Researcher: The target is a STAS domain-containing protein from Leptospira: MQELPYEIEQEKVNGTVIVQIKGRMESGPLDKITQTILDEMIAPDRKFLVLDFSELRYISSLGIRMILDVKMSLQKKSKEVALVGVSSSISQVFHLLGLSGAFQFYDSRQDALKYYEENSKK

The starting binder is a nanobody, numbered sequentially rather than by an antibody scheme: QVQLQESGGGLVQAGDSLRLSCTTSGSTSGIQTVGWFRQAPGEEREFGASIATVGMKSYADSVKGRFTISRDNAKNTVYLQMNSLKAEDTAVYYCAASLSRRLDDISLFPYWGQGTQVTVSS

Backbone model:
């Protein structure tokens, strides 16, 4: 079987779920990927999701729609999403779509985790 | 009625590589995640790595960067490529399967193989 043009890995740090997407996120079973991420966030003590884009080279409009679906679903449950490591080229796509203000962006996982730790009580 | 068969264990030296295989058979249509757990002498079984049918992977911190999980759907087989093996990787490695998309929660894995011994010597 051909390898997918992307890899997705998850891990947990102090109750925060981190999902790293690598390569080119332009196709695939995006609805099932969305549900897999949301399932990892079901536990009441998992209030924060970090999407790590530091090795993401490309994301399509369908891929961005997946990210928005995850954010909207989590927001309904008072859970938050941050994006980390977004390259300038991908940041420009968010800007062109008018989505720069829709997400919290950080340079690194540590920055996002520090923010969540400091602001989770609000 | 899910059956899991591990293979590929053995005795190797530190720094060597080894590839484990897990073949699933029986009533496999509901399986969403296959993973590897390991148990060192005198310790509890711990998570190593897993892969969901959607391609999402998870790794324990102790093996990240050294181990790679992959899947060949035509063979109903999940592989664990173990590189840069260390003495502390010595354990019985169990293949496990889950009906959940959750990746690393051992309580959600009802199906287990018999295990394969990996011994790493200096």
């Amino acid at each position: 079987m051909q390898e997918l043009p992307y890899e997705i890995e998850q891990e947990k740090v102090n109750g925060t779920v981190i999902v790293q997407i690598k390569g080119r996120m332009e196709s695939g079973p995006l609805d099932k990927i969305t549900q897999t991420i949301l399932d990892e966030m079901i536990a009441p003590d998992r209030k924060f999701l970090v999407l790590d884009f530091s090795e993401l080279r490309y994301i399509s409009s369908l891929g961005i729609r997946m990210i928005l679906d995850v954010k909207m679903s989590l927001q309904k449950k008072s859970k938050e999403v941050a994006l980390v490591g977004v390259s300038s080229s991908i940041s420009q796509v968010f800007h062109l779509l008018g989505l720069s203000g829709a997400f919290q962006f950080y340079d690194s996982r540590q920055d996002a985790l520090k923010y969540y730790e400091e602001n989770s009580k609000k | 009625q899910v059956q899991l068969q591990e293979s590929g264990g053995g005795l190797v030296q530190a720094g060597d590589s080894l590839r484990l295989s897990c073949t699933t058979s029986g009533s496999t249509s509901g399986i969403q995640t296959v993973g590897w757990f390991r148990q060192a002498p005198g310790e509890e079984r711990e998570f190593g790595a897993s892969i969901a049918t959607v391609g999402m992977k998870s790794y324990a911190d102790s093996v990240k960067g050294r181990f790679t999980i992959s899947r060949d759907n035509a063979k109903n087989t999940v592989y664990l490529q173990m590189n840069s093996l260390k003495a502390e990787d010595t354990a019985v490695y169990y293949c496990a399967a889950s009906l959940s998309r959750r990746l690393d929660d051992i309580s959600l894995f009802p199906y287990w193989g018999q295990g394969t011994q990996v011994t790493v010597s200096s």

Where do they meet?

Modeller: Along a target strand, Y6 to K12, and a neighbouring helix, K32 to E40. The binder's CDR2 pairs with the strand and reaches across to the helix, while CDR3 meets the target's charged K12, D39 and E40. Every structure and binding outcome here is computed, not measured.

Researcher: Suppose we introduce K57->W. What happens to binding?

Modeller: Predicted binding decreases sharply. In the parent, our best design so far, K57 makes backbone hydrogen bonds with target I8 and Q10. The variant has no reliable pose. Tryptophan has the same backbone groups, so those bonds alone don't explain the loss.

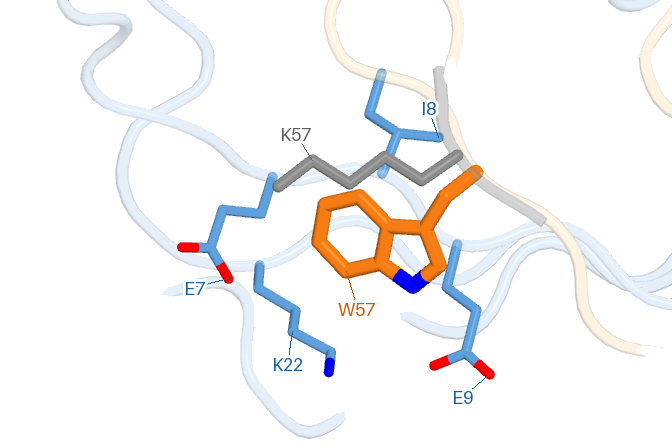
K57->W near target E7, I8, E9 and K22, with the old side chain gray, the new one orange and target residues blue. These views use one predicted model apiece and draw its polar contacts as dashes; only those that persist from model to model count as bonds in the text.

Researcher: Will the target be bound less tightly after R101->G?

Modeller: No, about equally tightly in the prediction. R101 rests against target Q35 and T36 and forms a salt bridge with D39, whereas glycine only grazes T36 and E40. That arginine seems dispensable, though the parent keeps it.

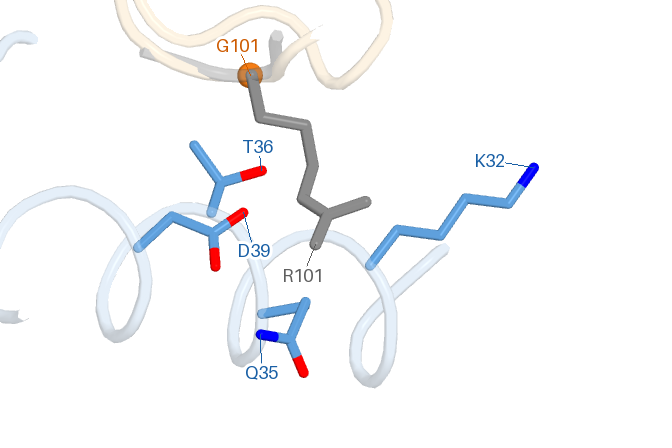
R101->G beside target K32, Q35, T36 and D39.

Researcher: Should K57->R + R102->Y go into affinity maturation?

Modeller: No, the pair is predicted to undermine binding severely. The parent has K57 paired with the target strand and R102 salt-bridged to target E40; the variant cannot be placed with confidence. Tyrosine gives up that charge pairing, but this variant alone cannot divide the blame.

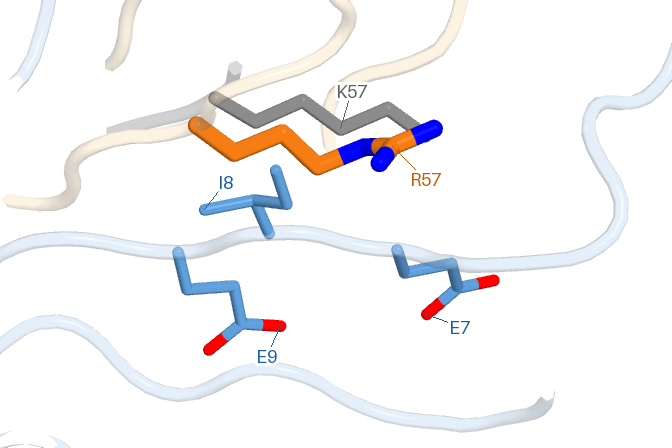
K57->R beside target E7, I8 and E9.

Researcher: Is D104->Q a gain or a loss, in your view?

Modeller: Seemingly a loss, as modelled. D104 forms a salt bridge with target K12, and no dependable pose emerges with glutamine. Removing the charge with nothing to compensate may be the cost.

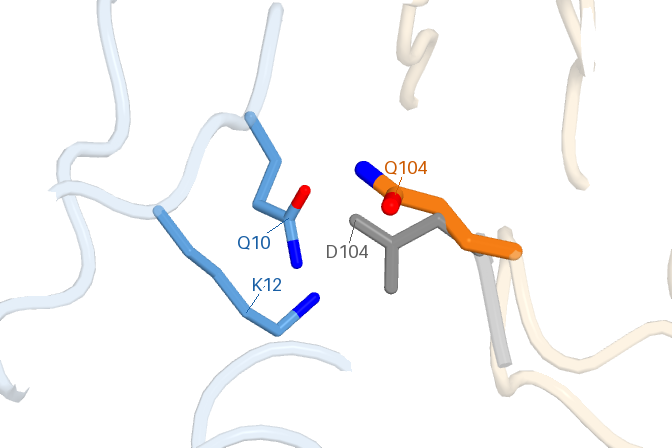
D104->Q near target Q10 and K12.

Researcher: What happens to affinity with R102->Y + D104->Q?

Modeller: Predicted affinity falls steeply. The swaps remove the charges that pair with target E40 and K12, and the binding mode becomes uncertain. This is worse than D104->Q alone, so the tyrosine probably adds harm.

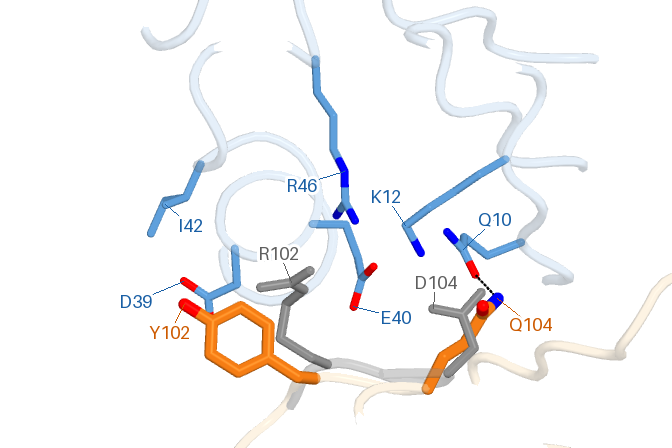
R102->Y + D104->Q with target Q10, K12, D39, E40 and R46.

Researcher: Following D104->E, how does the binder compare with the parent?

Modeller: It is expected to bind comparably. Glutamate keeps the bridge to target K12 and adds a hydrogen bond to Q10, while binder V54 picks up target Y6 and P29. Either acid seems to serve, but the extra contacts bring no clear benefit, so D104 stays.

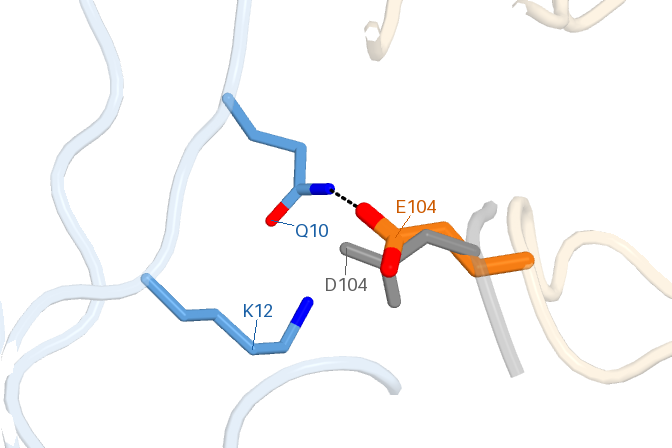
D104->E near target Q10 and K12.

Researcher: Say we introduce V54->L. What does binding do?

Modeller: It decreases greatly in the prediction. V54 nestles against K32, I33 and T36 of the target helix, and the leucine variant finds no convincing pose. Both are hydrophobic, so shape is the likely issue: leucine reaches farther and may not fit where compact valine does.

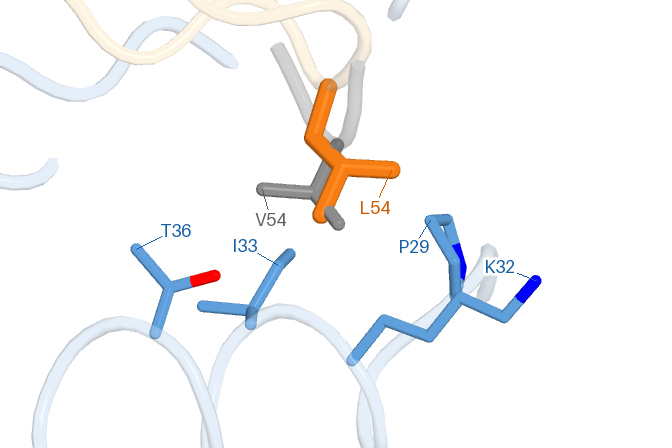
V54->L among target P29, K32, I33 and T36.

Researcher: Is the target held less tightly after R102->Y alone?

Modeller: Yes, less tightly, as computed. Arginine lies against the target's acidic D39 and E40, which plausibly suits it despite target R46 nearby. With neutral tyrosine the pose is unresolved. The loss was larger alongside K57->R, suggesting that even that conservative swap has a cost.

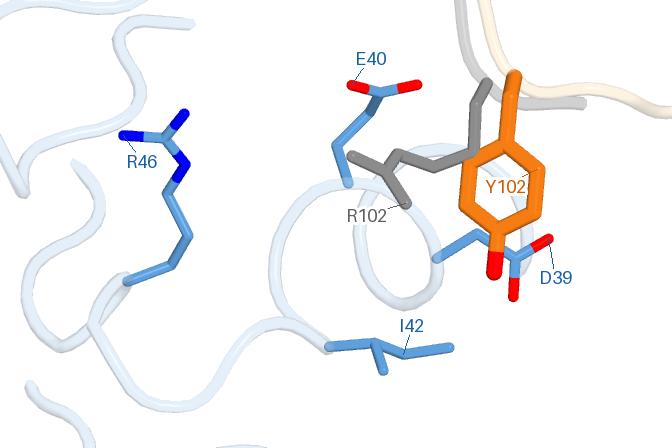
R102->Y beside target D39, E40, I42 and R46.

Researcher: Does S107->R belong in a maturation round?

Modeller: It's optional, since predicted binding seems unaffected. Neither serine nor arginine makes a lasting target contact from this CDR3 position, so the new charge apparently has no partner. The swap isn't carried forward.

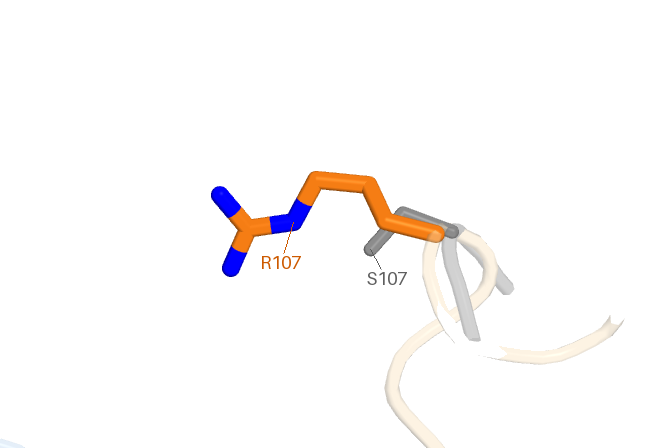
S107->R, with no target residue close enough to draw.

Researcher: Would you call G55->Y + D104->T a gain or a loss?

Modeller: A wash, going by the prediction. G55 only brushes target I8, whereas tyrosine bonds to its backbone and leans on target Y6 and P29. Threonine reduces the salt bridge with target K12 to a hydrogen bond, and binder V54 loses target K32 and I33. Gains and losses may cancel; in this combination, at least, an acid at 104 isn't essential. The starting design remains the parent.

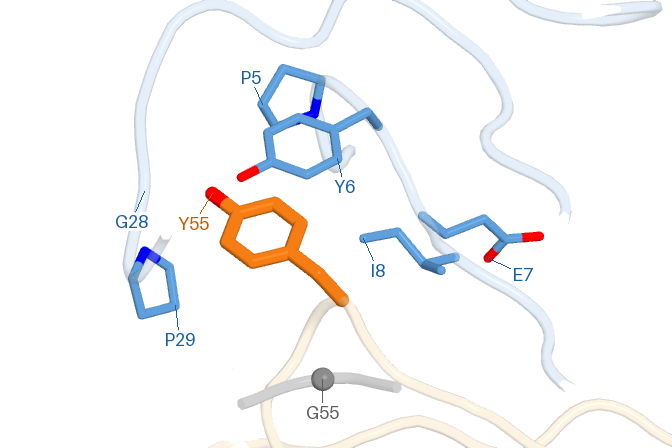
G55->Y near target Y6, E7, I8 and P29.

Researcher: What happens to affinity when R101->P + R102->W is introduced?

Modeller: Computed affinity falls a long way, and no trustworthy pose remains. Both arginines that bridge to target D39 and E40 are gone, and proline may distort the loop. Since glycine is tolerated at 101 and tyrosine hurts at 102, tryptophan is a suspect, but neither swap is isolated.

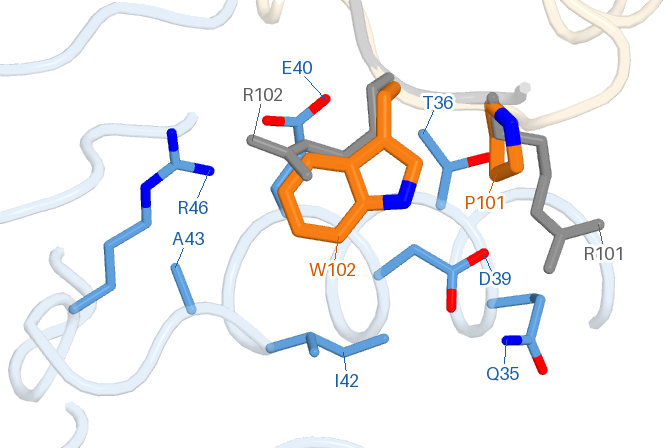
R101->P + R102->W along target Q35, T36, D39, E40 and R46.

Researcher: After S58->E, how does the variant compare with the parent?

Modeller: It is predicted to bind better, and becomes the parent. Serine hydrogen-bonds to target Q10, including its backbone. Glutamate gives up the backbone bond but still bonds to Q10, and also lies against target K12 in a salt bridge. That pairing seems to outweigh the proximity of target E40 and a few contacts lost elsewhere, including binder L103's backbone bond to E40.

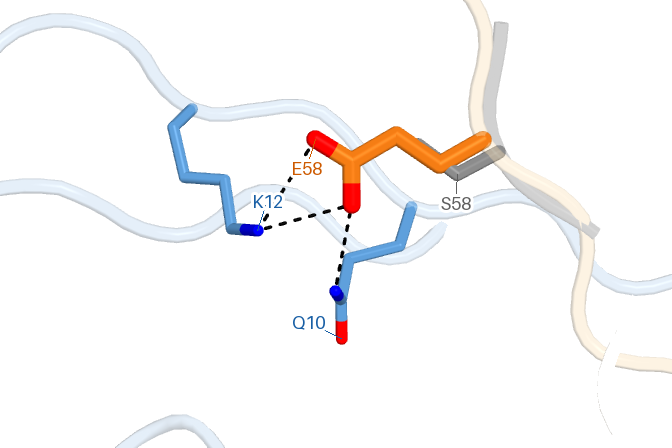
S58->E beside target Q10 and K12.

Researcher: And if we introduce Q32->E, what happens to binding?

Modeller: Modelled binding increases, and the swap joins E58 in the parent. Binder Q32, in CDR1, has no persistent contact, while glutamate just reaches the target's K32. Opposite charges attract without close packing, which may explain a gain from so light a touch.

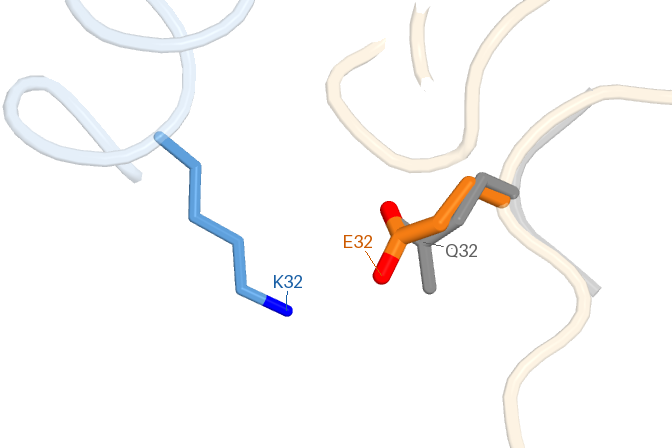
Binder Q32->E near target K32.

Researcher: Will the target be bound less tightly after T33->V + Y59->F?

Modeller: No, more tightly, by prediction, and both swaps are kept. Binder position 33 has no stable target contact before or after. Y59 only skims target E9 and Q10, whereas phenylalanine, lacking the hydroxyl, settles against E9. Binder M56 loses its contact with E9, and R101 gains packing against target D39. The ring may fit better, or valine may act indirectly; neither can take sole credit.

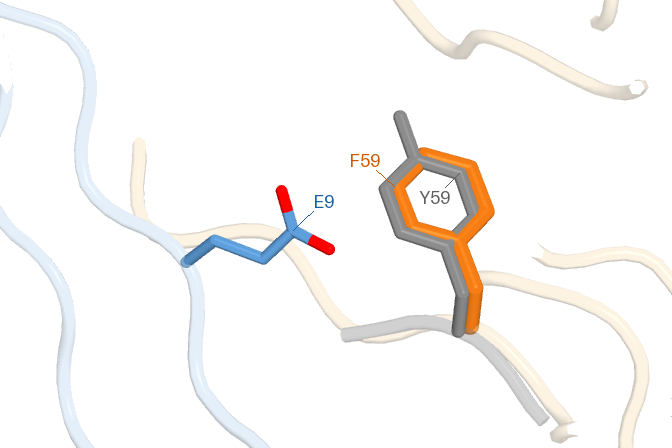
Y59->F beside target E9.

Researcher: Should L103->I go into affinity maturation?

Modeller: No, it is predicted to weaken binding badly, so leucine stays. L103 lightly touches target Q10, T36 and E40; isoleucine is similarly marginal, with K12 in place of T36. Elsewhere, binder E32 loses a salt bridge that the parent now makes with target K32, and R101 loses its packing against target D39, though binder D104 gains a bridge to target R46. Branching nearer the backbone may shift CDR3, but the local contacts don't explain so large a drop.

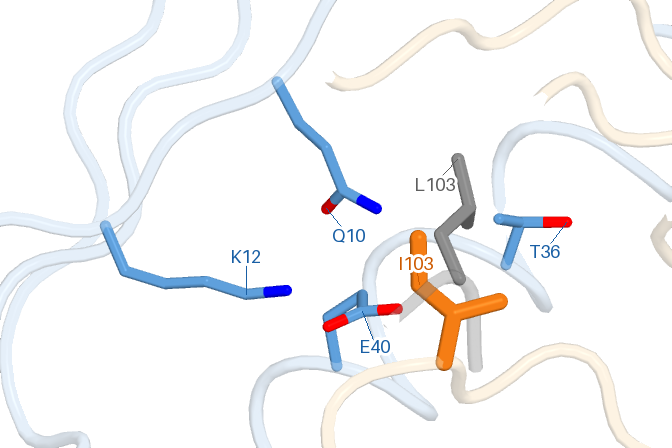
L103->I among target Q10, K12, T36 and E40.

Researcher: Which design is best overall?

Modeller: The one carrying Q32->E + T33->V + S58->E + Y59->F. It is predicted to bind far better than the start, with a confidently modelled interface: QVQLQESGGGLVQAGDSLRLSCTTSGSTSGIEVVGWFRQAPGEEREFGASIATVGMKEFADSVKGRFTISRDNAKNTVYLQMNSLKAEDTAVYYCAASLSRRLDDISLFPYWGQGTQVTVSS

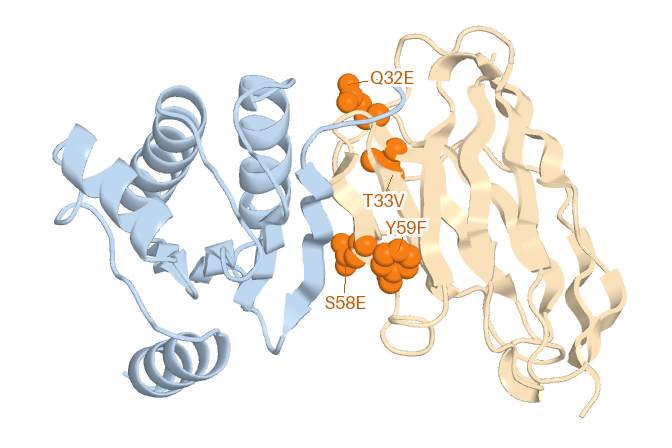
The final complex, target pale blue and binder pale orange, with side chains that differ from the start as orange spheres.

Researcher: So what does this target want from a binder?

Modeller: The predictions favor acids facing its lysines: binder E58 and an aspartate or glutamate at 104 around target K12, and binder E32 opposite target K32. Facing target D39 and E40, they favor arginine at 102, while R101 seems less important. Binder K64 also pairs with target E11, though no variant probes it.

In CDR2, they favor keeping K57, whose backbone pairs with the target strand, and compact, hydrophobic V54 against the helix, with M56 spanning the two. F59 against target E9 is supported only together with binder V33.

They disfavor aromatics at 102, tryptophan and probably arginine at 57, and glutamine at 104. They also warn against treating similar side chains as interchangeable, since V54->L and L103->I both bring large predicted losses.